The target is tRNA-specific adenosine deaminase from Zetaproteobacteria.

Target sequence: MQTSTHGIILPHWVADCVSACVRIHGDFSSPESRMDFAILLAKKNVEHQTGGPFGAAIFDMDNHQLISVGVNLVVSSNCSHFHAEMVAIALAQQTLQSYALNSDTLPKCELVSSCEPCAMCFGAIPWSGIVQLSSGATAADAEAIGFDEGPKHPDWIAELQKRGIQVFTEVQREKAAAVLQAYQGQIYNGRA

Starting binder: SELRRQARSLSEQIEFYLDLLEMTIAGSDGDSASAKRLKARIEKALKIAQESYKKVKKKLEKQ

Folding the sequences together gives this model.
């Protein structure tokens, strides 16, 4: 039995995506540019056949420094909770060596997700320590192509706001939804 | 093999951290205490990944 895995392993193309952004002097100064990056990750994940049509990234809010990326790895990793948001949160916490990103010694962090979080990811967000969530496509956009977003609190935005988390939705929604609409792969609702 | 896959994953992780550090140097935020702490944490993560890579590489040389 292999027990020496290094946790979450991103597809090899992800490093190339980040390197390309550095070479063209990618600038994450606007909410749109940060969301465009998450959408690009979602699109690449489908194109490379490494998972579902979802991408996420975590940024330092002071200088918009990229901290982590995430893509859907459910099928490829055989881990049902490896949604893009969960992957991005886990990798940010590993990189910054903290189980909560709101430590006094850490920058304030934004989670940018190409799609509204499902019930699972919504439940994880208050423990993550992010202070801002930006989402692109809506739950309706994901459900329209067969994904089950689960039993999320009907006032989920208000519930995050009560916990000090700002929420912005429908950022670059049309671009984000287009990635979902083009997806023809497996639907992994946890109910084969 | 699993060792070769681990080495590839660590190499890509190292490249990712180097890219993050390059963005930090090129950014407009300057020398804020917050920016310096973030950079130091990324540098620590890079060092850990590099040490892990060296260990995996050494194991591969024994195969």

Every structure and outcome here is a model's prediction, not a laboratory measurement.

## Mutant 1

Do the binder substitutions Glu2→Ile, Glu12→Asp, Tyr17→Phe and Glu22→Ser improve affinity for the target?

Prediction: No, affinity is steady, and the starting design remains the reference. Along helix 1, Asp12 gains a hydrogen bond to target His12, while Phe17 loses one to target Thr95 but still rests against it. Ser22 nearly lets go of target Val22, and position 2 makes no lasting contact. Gains and losses may cancel.

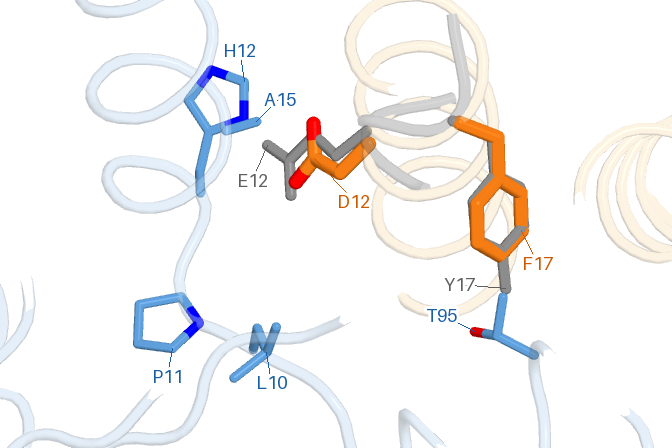
Glu12→Asp and Tyr17→Phe near target His12, Ala15 and Thr95, with old side chains gray, new ones orange and target residues blue. These views use one predicted model apiece and draw its polar contacts as dashes; some don't hold up in repeat predictions, and the text doesn't count them.

## Mutant 2

Do Glu2→Arg, Arg8→Glu and Ile42→Ala render the binder less effective?

Prediction: Yes, far less effective, with no reliable binding pose. In the reference, Arg8 lies against target His12, and Ile42 grazes target Thr95. Reversing the charge at 8 or shrinking a hydrophobic side chain in helix 2 could be responsible.

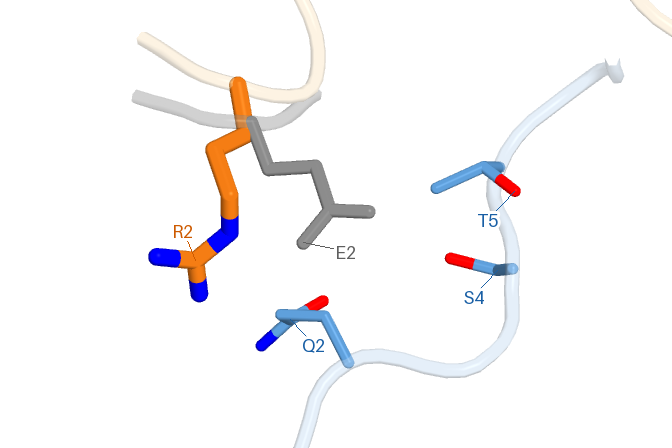
Glu2→Arg laid onto the reference pose, near target Gln2, Ser4 and Thr5.

## Mutant 3

Do Glu15→Arg and Ala45→Lys do anything to binding?

Prediction: Yes, they weaken it greatly, leaving the binder's placement uncertain. Glu15 hydrogen-bonds to target Ser19 but sits near the negative target Asp16, so arginine looks attractive. However, little Ala45 in helix 2 fits against target Thr95, where lysine may lack room. Neither substitution is tested alone.

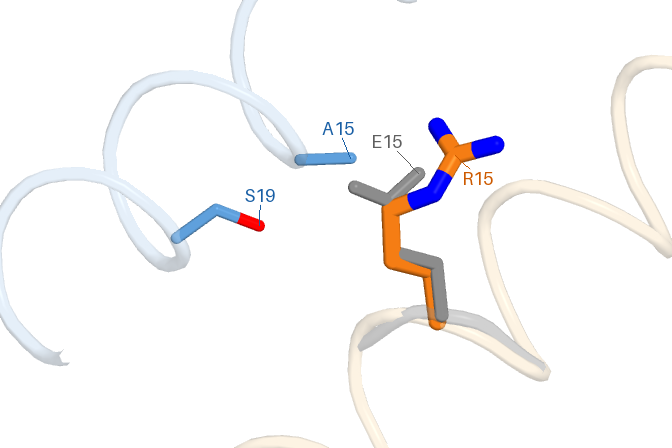
Glu15→Arg laid onto the reference pose, near target Ala15 and Ser19.

## Mutant 4

Can you tell me whether Met23→Leu, Arg37→Pro and Lys44→Leu improve affinity?

Prediction: No, affinity drops sharply, and no convincing complex forms. Met23 normally nestles against target Val22 and Leu66, while Arg37 and Lys44 hydrogen-bond to the target's Thr105 backbone and Gln97, respectively. The new side chains cannot make those bonds, and proline may also distort helix 2.

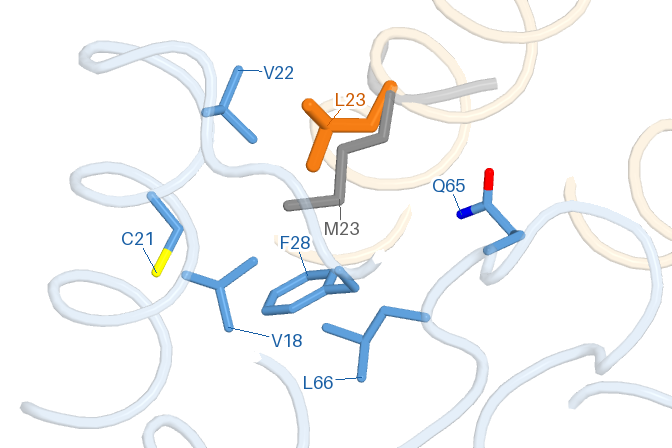
Met23→Leu laid onto the reference pose, near target Val22, Phe28 and Leu66.

## Mutant 5

Is the binder less effective with Gly27→Ser and Ser34→Arg?

Prediction: No, it is more effective, and both substitutions enter the reference. Ser34 in helix 2 hardly reached the target, whereas Arg34 forms salt bridges with target Asp60 and Asp62. Ser27, in the loop, only brushes target Asn63. A long, positive side chain meeting an acidic patch is the likelier explanation.

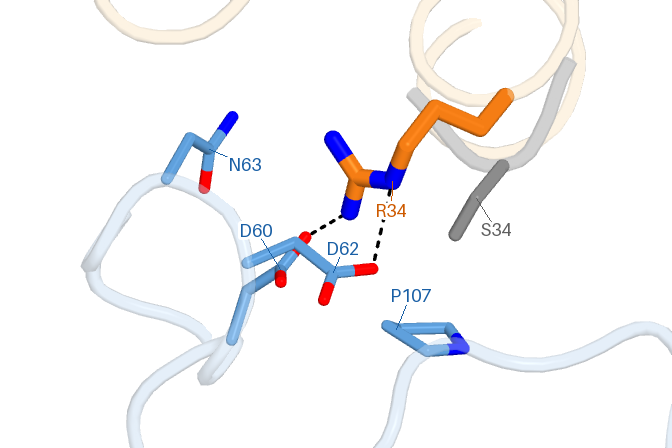
Ser34→Arg beside target Asp60 and Asp62.

## Mutant 6

Does binding change at all with Glu12→Ser, Thr24→Leu and Asp31→Gly?

Prediction: Yes, it strengthens, and this mutant becomes the reference. Glu12 merely leaned on target His12, but Ser12 hydrogen-bonds to it. Leu24 trades threonine's side-chain hydrogen bond with target Gln65 for packing and a backbone hydrogen bond. Gly31 makes no lasting contact, though it might ease the loop's turn. Asp12 also bonded to target His12 without a net gain, so that bond may not be the whole story.

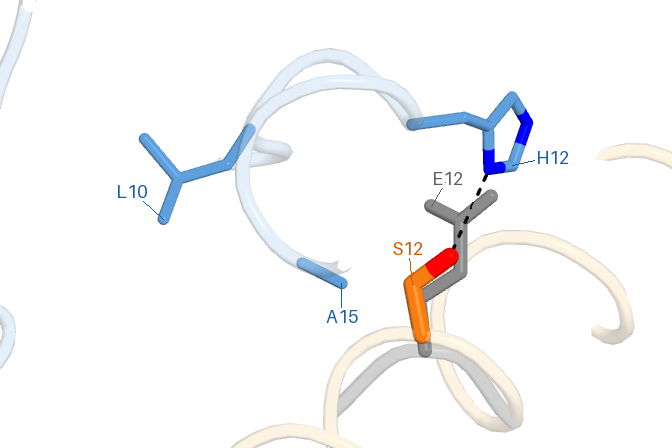
Glu12→Ser near target Leu10, His12 and Ala15.

## Mutant 7

Would Gln13→Glu, Asp19→Thr, Leu24→Tyr and Arg41→Gln improve affinity?

Prediction: No, affinity falls steeply, with no dependable pose. Arg41 in helix 2 ordinarily packs against target Leu96 and Leu106 and hydrogen-bonds with target Leu96, Gln97 and Thr105. Shorter glutamine probably cannot span that site. The mutant also alters Asp19, which bonds to target Ser19, and Leu24, against target Gln65, so the blame may be shared.

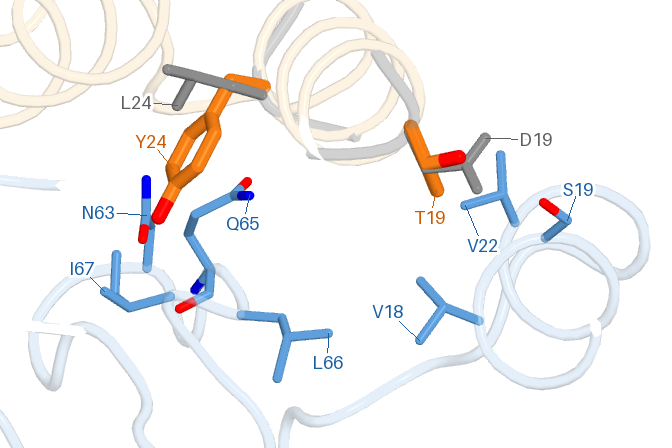
Asp19→Thr and Leu24→Tyr laid onto the reference pose, near target Ser19, Val22 and Gln65.

## Mutant 8

Do Gln6→Glu, Met23→Val and Val56→Ala make the binder less effective?

Prediction: Yes, much less effective, and the model cannot place it with confidence. Of the three original residues, only Met23 steadily touches the target, at Val22 and Leu66. Both leucine and valine at this position now appear in poor mutants, suggesting that methionine's flexible reach matters, although other substitutions accompany each.

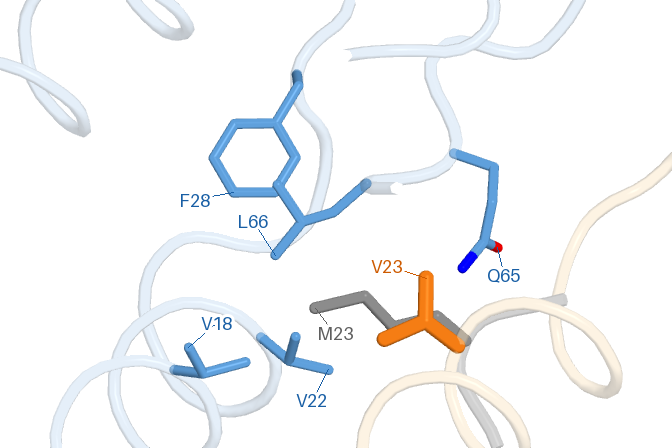
Met23→Val near target Val22, Phe28 and Leu66.

## Mutant 9

What about Ser12→Thr, Asp19→Trp and Leu38→Met: do they affect binding?

Prediction: Yes, they weaken it severely, and no clear pose emerges. Asp19 sits close against target Val18, Ser19 and Val22, a helical surface that tryptophan may crowd. The gentler substitutions could also disturb Ser12's bond to target His12 or Leu38's fit against target Gln65 and Ile67.

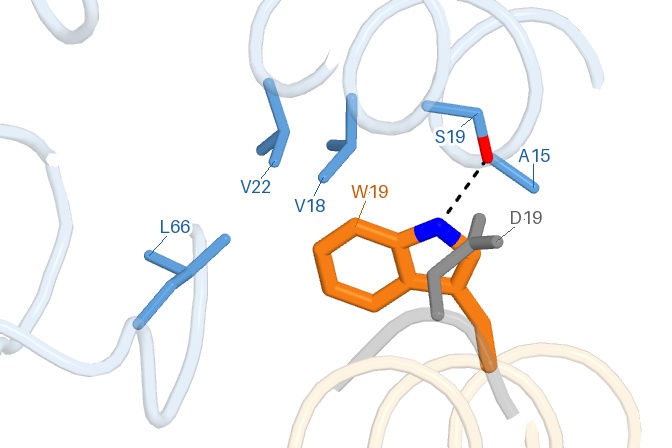
Asp19→Trp near target Val18, Ser19 and Val22.

## Mutant 10

Is affinity improved by Arg5→Lys and Phe16→Tyr?

Prediction: No, affinity drops. Position 5 makes no steady contact either way. Phe16 in helix 1 lies against target Val18, Ser68 and Val69. Tyr16 keeps only Val18 of these and gains a hydrogen bond to the target's Ile67 backbone, while binder Leu20 loses its packing on that residue. The hydroxyl seems to cost more in fit than it returns in bonding.

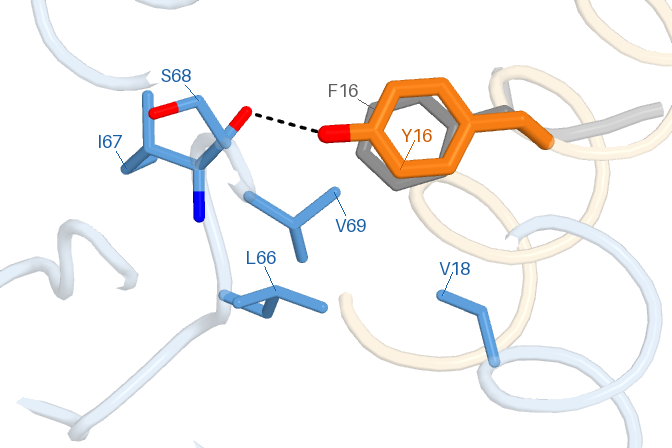
Phe16→Tyr near target Val18, Ile67, Ser68 and Val69.

## Mutant 11

Do Asp29→Ser and Ala49→Ile leave the binder less effective?

Prediction: Yes, less effective. In the loop, Ser29 loosens the contact that aspartate made with target Asn63. In helix 2, Ile49 newly reaches target His6, while binder Ser9 loses touch with target Ile9. These small exchanges do not clearly explain the decline.

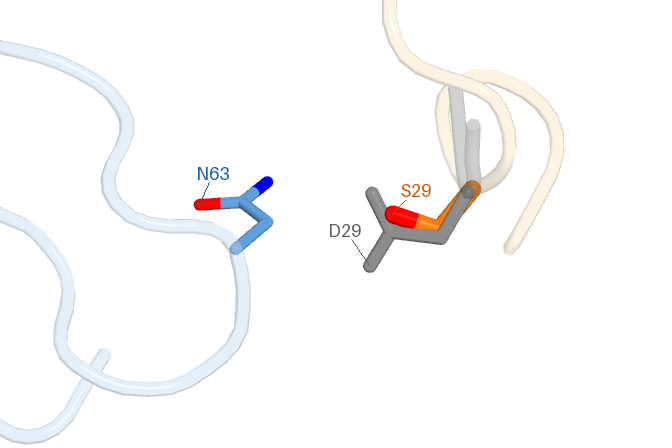
Asp29→Ser beside target Asn63.

## Mutant 12

Do Gln13→Gly, Lys44→Glu and Ser52→Ala have any effect on binding?

Prediction: Yes, they weaken it greatly. Glu44 scarcely meets target Gln97, where lysine packed, and Gly13 gives up a faint contact with target Gln94. Binder Asp19 and Arg41 each lose a hydrogen bond too. Glycine's flexibility may unsettle helix 1, adding to the loss at 44.

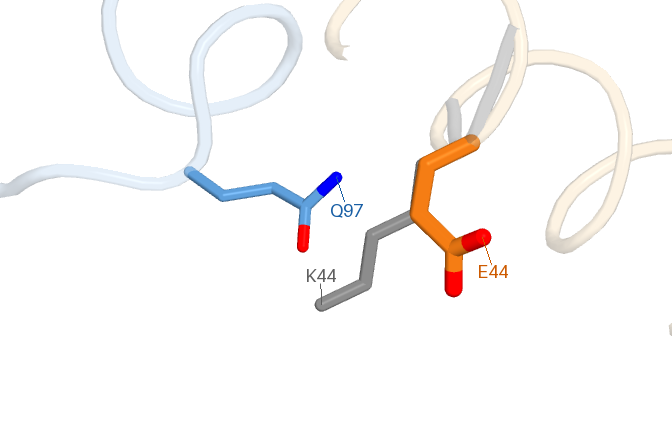
Lys44→Glu beside target Gln97.

## Mutant 13

Could you tell me whether Gln13→Leu, Asp19→Ala, Asp29→Asn and Ile48→Arg improve affinity?

Prediction: Yes, affinity improves, and all four join the reference. Ile48 in helix 2 had no steady partner, but Arg48 packs against target Gln97 and hydrogen-bonds with target Thr3 and the Thr95 backbone. Ala19 gives up aspartate's bonds to target Ser19 and settles against target Ala15 and Val18. Leu13 only skims the target, and Asn29 leaves target Asn63.

The pose shifts, letting binder Ser9 and Ser12 bond to the target backbone at Ile8 and Leu10. Arginine's reach and alanine's small, nonpolar side chain may both encourage this arrangement.

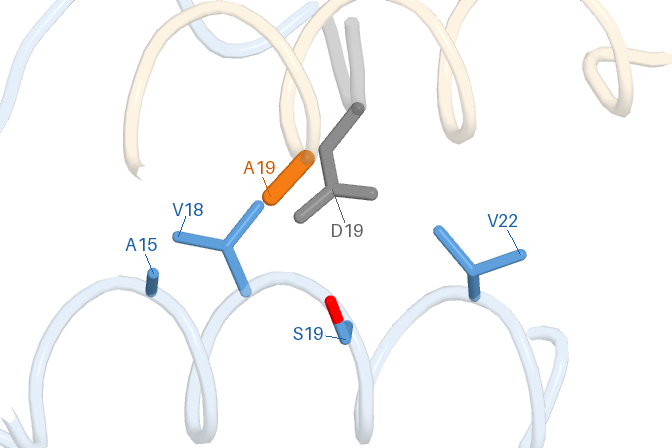
Asp19→Ala near target Ala15, Val18 and Ser19.

## Mutant 14

Do Glu22→Tyr, Leu38→Arg and Arg41→Tyr render the binder less effective?

Prediction: Yes, far less effective. Tyr22 gains packing on target Ser19. Arg38 forms a salt bridge with target Asp60 but abandons target Gln65 and Ile67. Tyr41 still touches target Leu96, yet loses target Leu106 and the bond to the Thr105 backbone. A new salt bridge apparently cannot repay those losses.

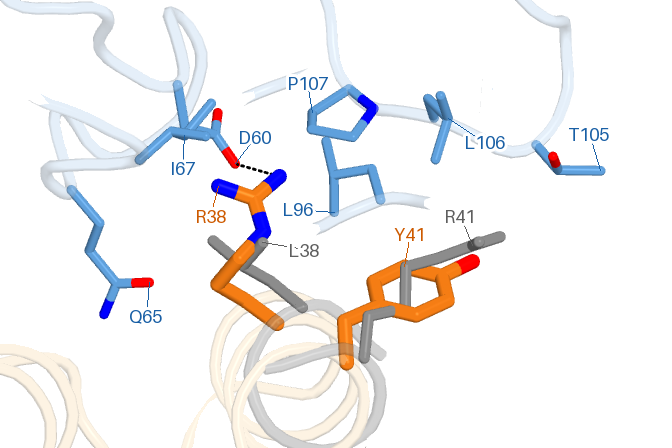
Arg41→Tyr and Leu38→Arg near target Asp60, Ile67, Leu96 and Leu106.

## Mutant 15

Do Arg8→Met, Leu10→Lys and Phe16→Gln do anything to binding?

Prediction: Yes, they weaken it drastically, leaving no trustworthy pose. In the reference, Arg8 and Leu10 rest against target Ile9 and Thr3, and Phe16 sits among target Leu10, Val18, Ser68 and Val69. As with tyrosine earlier, added polarity at 16 probably suits this largely hydrophobic site poorly, though the other substitutions may contribute.

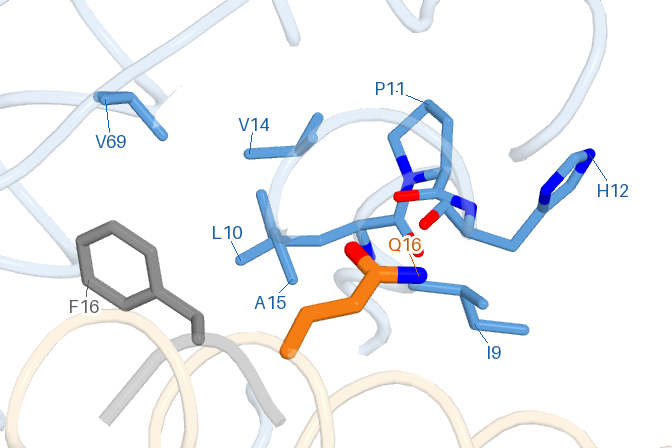
Phe16→Gln laid onto the reference pose, near target Leu10, Val14 and Val69.

## What the target wants

The best design is mutant 13, which also carries the substitutions of mutants 5 and 6. It has a confidently modelled interface and is predicted to bind far better than the starting design.

Final binder: SELRRQARSLSSLIEFYLALLEMLIASSNGGSARAKRLKARIEKALKRAQESYKKVKKKLEKQ

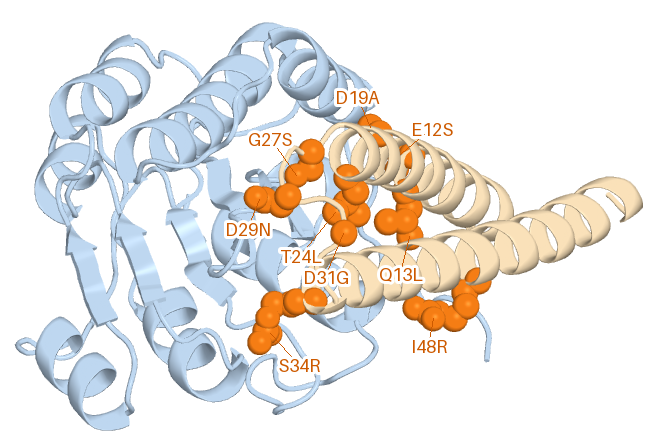
The final complex, with the target pale blue, the binder pale orange and side chains that differ from the start as orange spheres.

On the binder's first helix, the predictions favor a nonpolar face: Phe16 among target Leu10, Val18 and Val69, small Ala19 against target Ala15 and Val18, Leu20 and flexible Met23 against target Leu66, and Leu24 against target Gln65. Small, polar Ser9 and Ser12 bond to the backbone near the target's N-terminus.

On the second helix, they favor long, positive side chains: Arg34 at target Asp62, Arg41 across target Leu96, Thr105 and Leu106, and Arg48 by target Thr95 and Gln97. Among these, nonpolar Leu38 covers target Ile67, and compact Ala45 fits against target Thr95.

They disfavor polarity at binder position 16, bulk at 19 or 45, branched replacements for Met23, the loss of Leu38, Arg41 or Lys44, and proline or glycine within the helices. Because every mutant combines substitutions, these preferences remain inferences.